How can a small helical protein cover a leucine-rich surface while accommodating the polar and charged groups around it? That is the problem posed by this mostly helical site on a DUF7344 domain-containing protein from Halobacteria. Every structure and binding effect described here is computed, not measured.

The target, possibly one domain of the protein: MSNDPPPWLGTISTFVAVKANQEEVITMCSLLANRRRQLVILYLLNRDPDEWISMEEIARWVTAVRYEYSLEEAKGADYRNIRESLRHTHLRTLADAGVIKYDAQQTRVTPDARLPEVGRVFLHLLLLSSDVDGMMS

The starting 69-residue minibinder: MSYGEELLFDASSILQDNPSLTRKKRKAIRKFMRLNIRVRAAVAGEDGPEVYAELKAKYLPDDDDDDDD

Predicted complex (target, then binder):
């Protein structure tokens, strides 16, 4: 929110606040609209927030969950596809939103300030949206 | 409690405290919980199977594995 506006500008300030909240909602939903990003978020929610974790470790776990492999089986083409999508797209997307810090040179990540909030949004979206899915589809 | 464990507890509480939730909502929340448990098991390394079984028994005792994708 900006500084207090003059009284006659209060309606404009309220409109800007509503627009900003809508953009926040769009951002959160967009972050969660991809299965690989959902799994990265869940993985990091369960790690020490001070820990830097290699992209390869995350990609292996995401692959294992996505295809129901053991971690030892999470290699080959499926793993490489997921690893490259994280490297080139998803980690940057999460970092730009303040969910992770991404060190592209060392290819490792650590949680950032928005991570817990995204986790709670994820749970609440499952609770709120599942009943209306059939009615609104 | 880690953030993931807090979410697991919150999701479990929702299931226990809201018996009128539809089957669809319950299924989605249980899937979310299973994913959290899988991550915690993966982080546990060699102890993963024991961690998975312990957490599943604690939070998902009915062990109803759905055929969701």

Each variant is made from the best design so far, the incumbent, and compared with it. Edits carry forward only when a variant replaces the incumbent.

## Positions 10 and 11

What does D10→Y/A11→L do, where binder D10 grazes target L123 and binder A11 rests against it? The variant is far less likely to bind, by the model, and has no reliable placement. Larger side chains may crowd L123, though neither edit is tested alone.

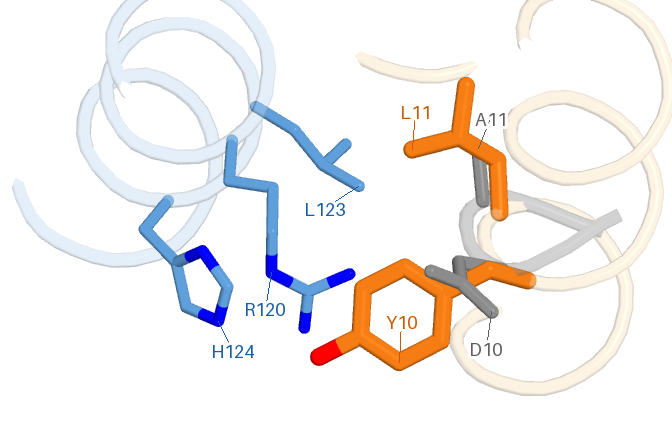
D10→Y/A11→L overlaid on the incumbent's pose, with old side chains gray, new ones orange, and target R120, L123 and H124 blue. Here and below, any dashes link polar atoms that lie close in one sampled model; the description keeps to bonds found in a majority of the models.

## Positions 2, 7 and 14

Binder S2 skims target L45 and N46, L7 meets target L45, G119 and R120, and I14 covers target L123 and L127. How does S2→D/L7→Y/I14→L fare? The modelled interface deteriorates sharply, leaving no dependable pose. Tyrosine may be too bulky against target G119, but the other edits could contribute.

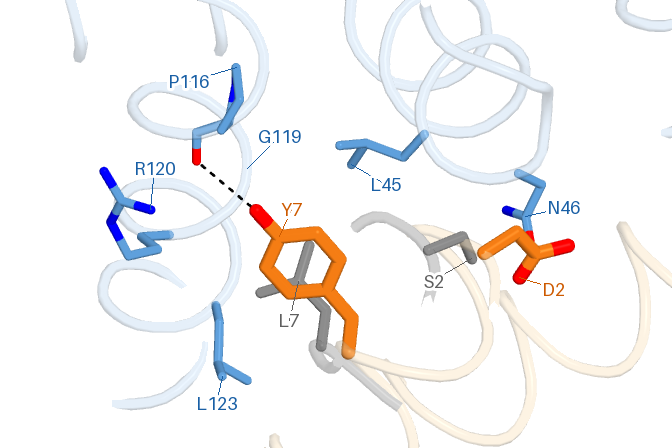
S2→D/L7→Y beside target L45, N46, G119 and R120.

## Positions 14 and 40

What follows from I14→F/R40→H, given that binder I14 spans target L123 and L127 and binder R40 hydrogen-bonds to target N46? A much weaker binder is expected. Histidine keeps the hydrogen bond, while phenylalanine holds only L127, and binder L7 leaves target L45. Disturbed packing along the first helix is a plausible cause.

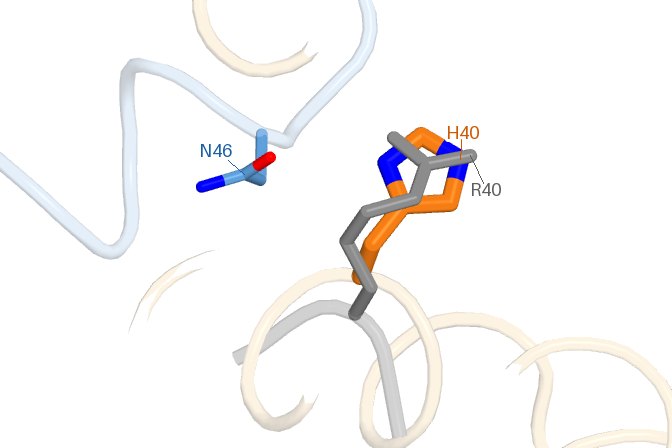
R40→H beside target N46.

## Glutamate at 35

Binder L35 lies against target L39 and L42. What happens with L35→E? The modelled interface is about as good as before, and the incumbent stays. Glutamate forms a salt bridge with target R35, perhaps offsetting the lost nonpolar contact.

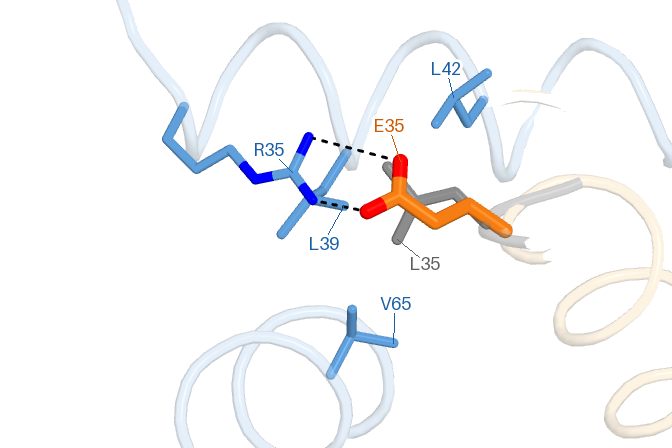
L35→E among target R35, L39, L42 and V65.

## Tryptophan at 35

And if L35→W replaces that same leucine against target L39 and L42? By the model, binding is less likely. Tryptophan keeps both contacts and reaches target V65 and M136, but binder V39, R40 and A42 lose interactions. The large ring may displace the second helix.

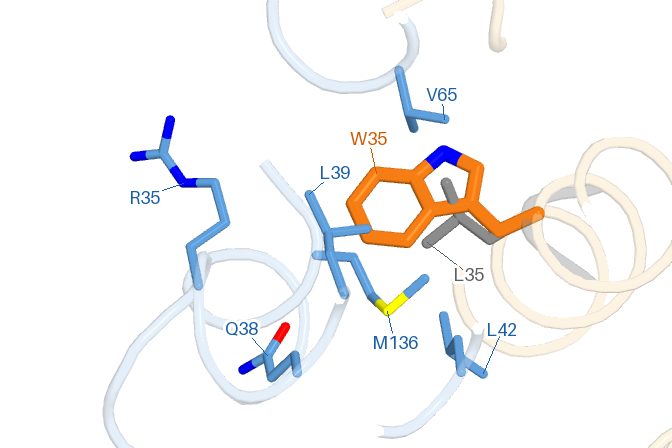
L35→W among target L39, L42, V65 and M136.

## Positions 28, 32 and 36

Binder A28 brushes target L126, F32 nestles among target L42, F122, L123 and L126, and N36 hydrogen-bonds to target N46. What does A28→Q/F32→K/N36→Q do? Predicted binding becomes far less likely, with no trustworthy pose. Burying lysine's charge in a nonpolar pocket is the likeliest cost, though it is not isolated.

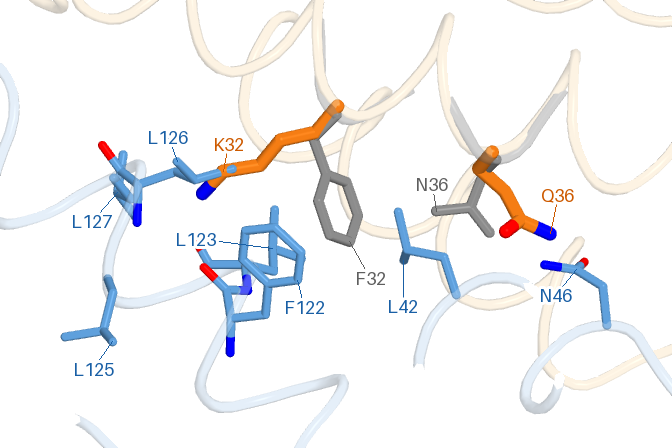
F32→K/N36→Q overlaid on the incumbent's pose, near target L42, N46, F122 and L126.

## Alanine at 4

How does G4→A fare, where the binder's glycine makes a backbone-to-backbone hydrogen bond with target L45? The modelled interface deteriorates. That bond survives and alanine touches target L45 and N46, but binder R40 loses its bond to N46 and binder V39 leaves target L42. Even a methyl group may shift so close an approach.

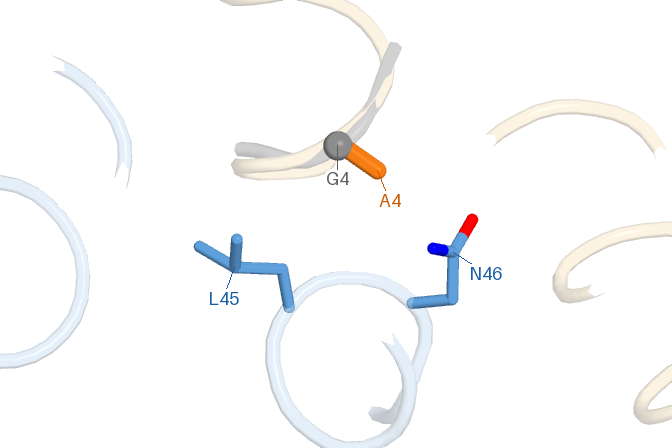
G4→A beside target L45 and N46.

## Positions 24, 28 and 40

Binder K24 grazes target S130 and D133, A28 grazes target L126, and R40 bonds to target N46. What comes of K24→R/A28→Y/R40→Y? The variant is expected to be a far weaker binder and cannot be placed with confidence. The tyrosines may be hard to accommodate, but no contacts are available to tell.

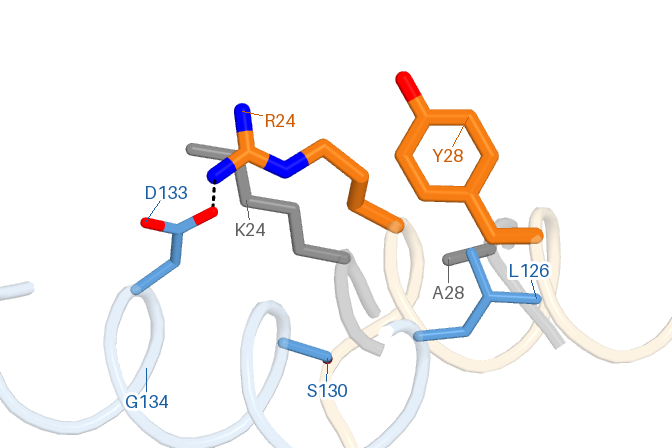
K24→R/A28→Y near target L126, S130 and D133.

## Serine at 25

Binder K25 lies along target L127 and S130 and hydrogen-bonds to the L127 backbone. What does K25→S change? A weaker binder is expected. Serine only skims target L127, S130 and D131, apparently too short to supply either the packing or the bond.

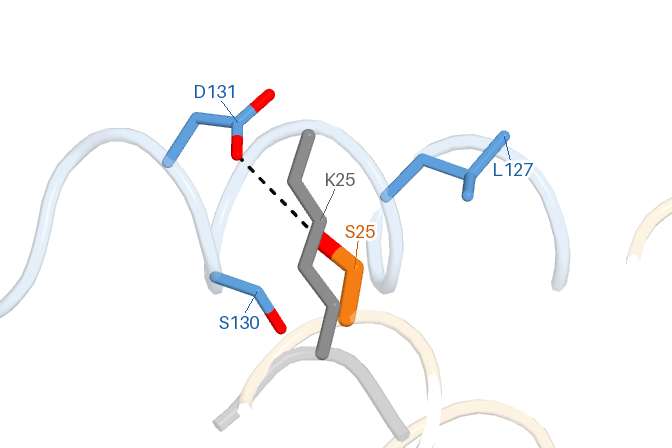
K25→S beside target L127, S130 and D131.

## Serine at 42

What about A42→S, where the binder's alanine rests on target W61? The modelled interface improves, and this variant becomes the incumbent. Serine touches target Y43 and W61 only lightly, while binder I29 gains target L126. Binder V39 leaves target L42 and binder R40 loses its hydrogen bond, so the contacts do not readily explain the gain.

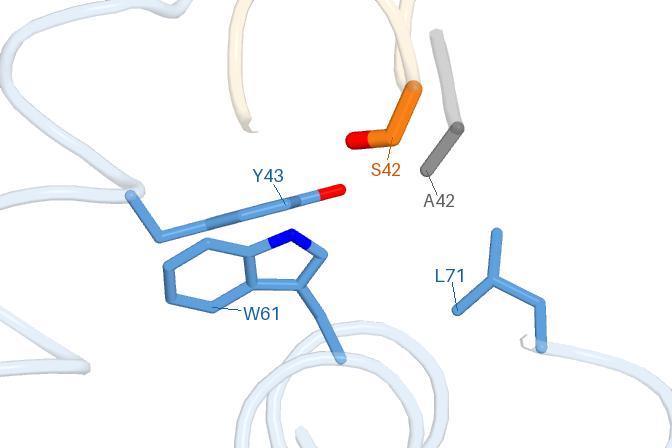
A42→S beside target Y43, W61 and L71.

## Positions 4 and 39

Binder G4 bonds to target L45, and binder V39 sits among target Y43, N46 and W61. How does G4→P/V39→R fare? The model finds binding far less likely and gives no reliable pose. Proline has no backbone NH to donate, and arginine may overfill valine's space; either could be responsible.

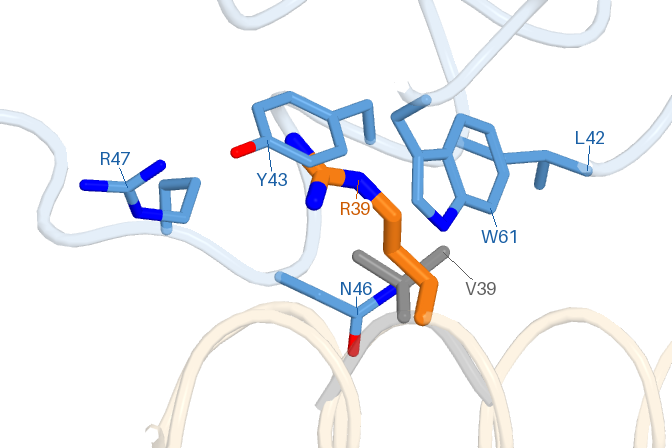
V39→R overlaid on the incumbent's pose, near target Y43, N46 and W61.

## Positions 40 and 42

What does R40→M/S42→E do, with binder R40 against target N46 and binder S42 brushing target Y43 and W61? Expected binding is essentially unchanged, so neither edit is kept. Methionine retains the N46 contact and glutamate hydrogen-bonds to W61, while binder V43 loses Y43. Arginine's charge appears dispensable here.

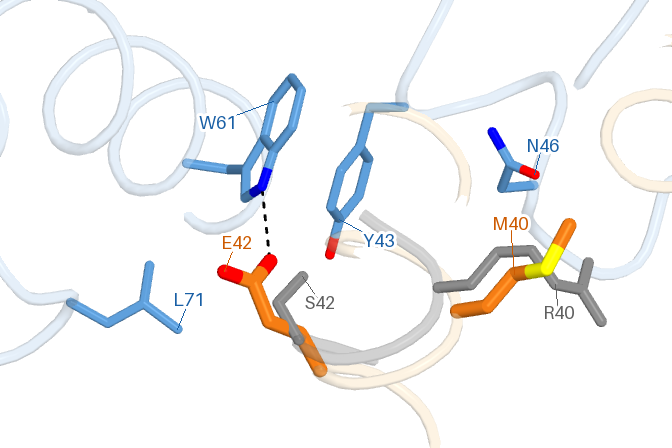
R40→M/S42→E near target Y43, N46 and W61.

## Glutamate at 35, with serine at 42

Binder L35 now contacts target L42, W61 and V65. What does L35→E do in this setting? This time the modelled interface deteriorates. The salt bridge to target R35 forms again, but of those three contacts only L42 remains. Leucine may now provide more than the charge pair can repay.

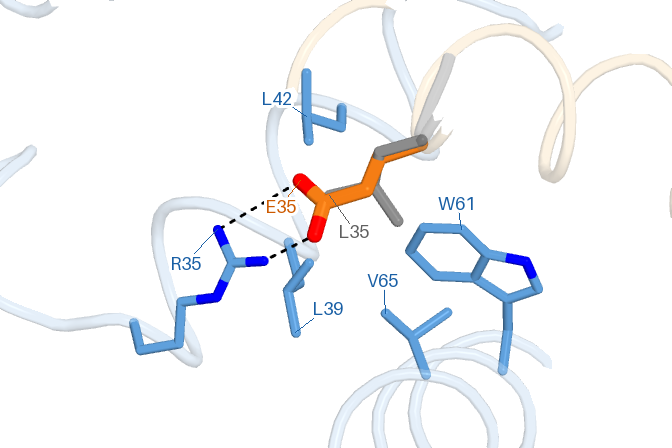
L35→E among target R35, L42, W61 and V65.

## Isoleucine at 43

Does V43→I matter, where the binder's valine meets target Y43 and R47? The variant is about as likely to bind, by the model, and is not kept. Isoleucine also reaches target N46, a contact that seems to add little.

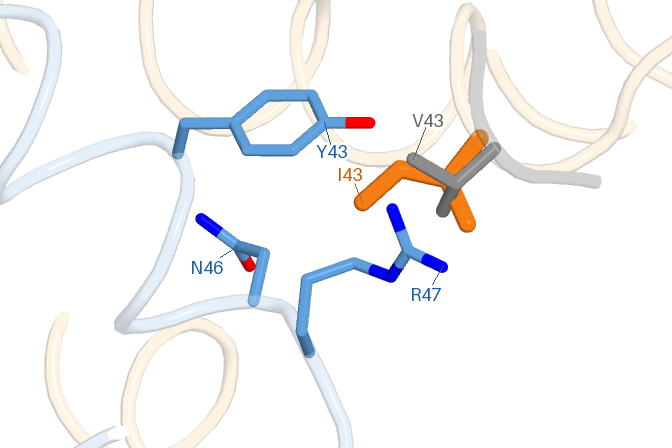
V43→I beside target Y43, N46 and R47.

## Leucine at 3

Binder Y3 covers target L45, P49 and P116. What follows from Y3→L? Predicted binding holds about level, and tyrosine stays. Leucine gives up P49, while binder E6 gains a salt bridge to target R120, possibly in compensation.

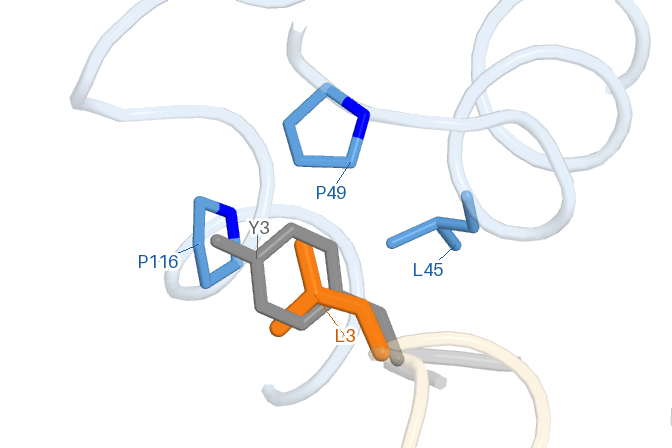
Y3→L beside target L45, P49 and P116.

## Positions 32, 38 and 42

Binder F32 fills the pocket at target F122, R38 grazes target V65, and S42 skims target Y43 and W61. How does F32→M/R38→A/S42→H fare? It is expected to be a weaker binder. Methionine keeps the pocket contacts, alanine brushes W61, and histidine presses on target Y43 and L71. Binder L7 also loses target R120. Histidine's bulk may be the cost, though it is not tested alone.

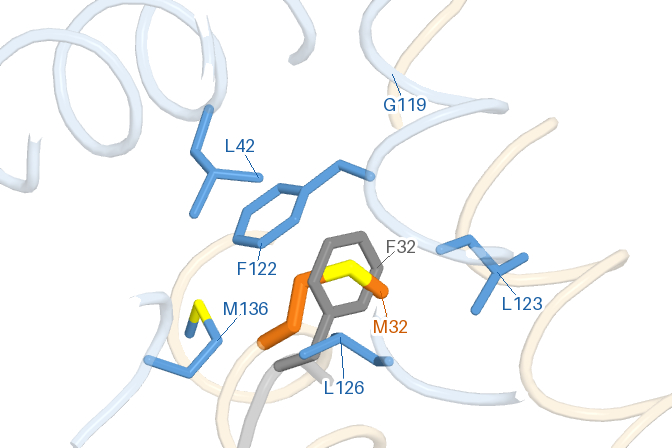
F32→M among target L42, F122, L123, L126 and M136.

## Positions 5, 7 and 40

Binder E5 grazes target N46, R40 rests on it, and L7 contacts target L45, G119, R120 and L123. What does E5→K/L7→N/R40→I do? The modelled interface deteriorates greatly. Lysine and isoleucine keep their predecessors' contacts, but asparagine scarcely reaches leucine's partners. Losing that nonpolar packing is probably the main cost.

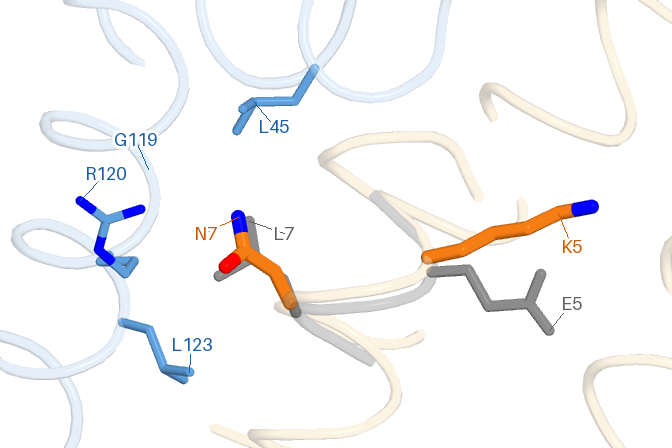
E5→K/L7→N near target L45, G119, R120 and L123.

## Positions 3, 38 and 39

Binder Y3 covers target L45, P49 and P116, R38 skims target V65, and V39 meets target Y43, N46 and W61. What comes of Y3→W/R38→A/V39→A? By the model, binding is more likely, and all three edits carry forward. Tryptophan adds target P111 and L115, binder A38 brushes target W61, and binder A39 keeps valine's partners. Binder N36 gains a backbone hydrogen bond with target N46. A broader ring and a closer helix approach may both help.

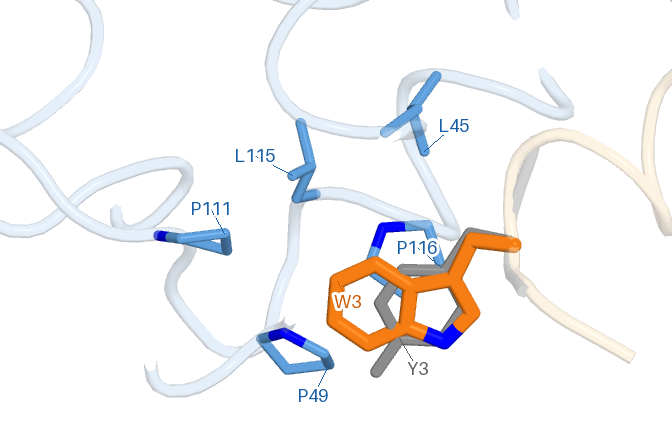
Y3→W among target L45, P49, P111, L115 and P116.

## Positions 32 and 43

What does F32→M/V43→I do, with binder F32 among target L42, F122, L123 and L126, and binder V43 on target Y43 and R47? A stronger binder is expected, and it becomes the incumbent. Methionine keeps the pocket and isoleucine adds target N46. Binder L7 and I29 gain target L123, although binder W3 and L7 leave target L45, and W3 leaves target P111. Since V43→I alone is neutral in an earlier incumbent, flexible methionine may let the helices settle, but the edits could act together.

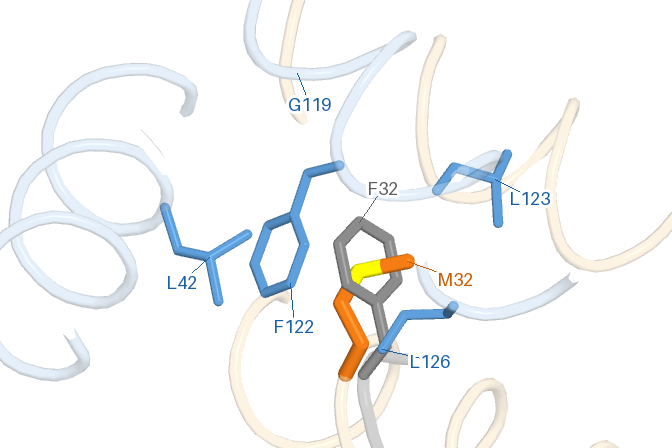
F32→M among target L42, F122, L123 and L126.

## What the target wants

The best design carries Y3→W/F32→M/R38→A/V39→A/A42→S/V43→I. It has a confidently predicted interface and is far more likely than the start to bind, by the model.

Its sequence: MSWGEELLFDASSILQDNPSLTRKKRKAIRKMMRLNIAARASIAGEDGPEVYAELKAKYLPDDDDDDDD

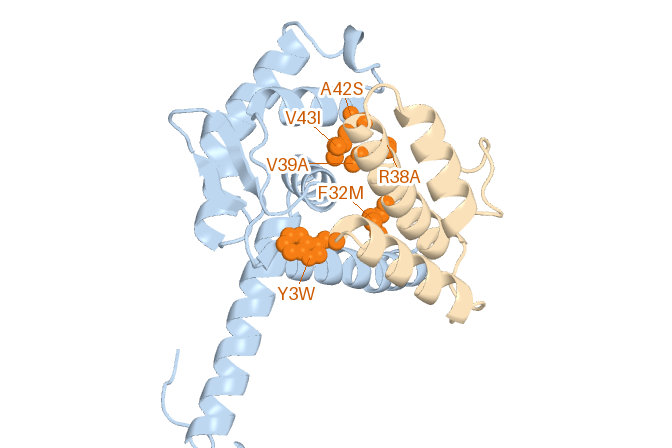
The final complex, with the target pale blue, the binder pale orange, and side chains that differ from the start as orange spheres.

The predictions favor a nonpolar core: binder L7, A11, I14, L21 and I29 along target L123 and L127, methionine or phenylalanine at 32 beside target F122, and leucine at 35 on target L42 and V65. Around it, they favor tryptophan at 3 against target P49, L115 and P116, and A39, S42 and I43 near target Y43. Hydrogen bonds link binder G4, K25 and N36 to target L45, L127 and N46, respectively.

The predictions disfavor enlarging binder G4, shortening K25 to serine, and tryptophan at 35. Combined edits also suggest avoiding charge at 32, asparagine or tyrosine at 7, and extra bulk at 11, 14, 28 or 39.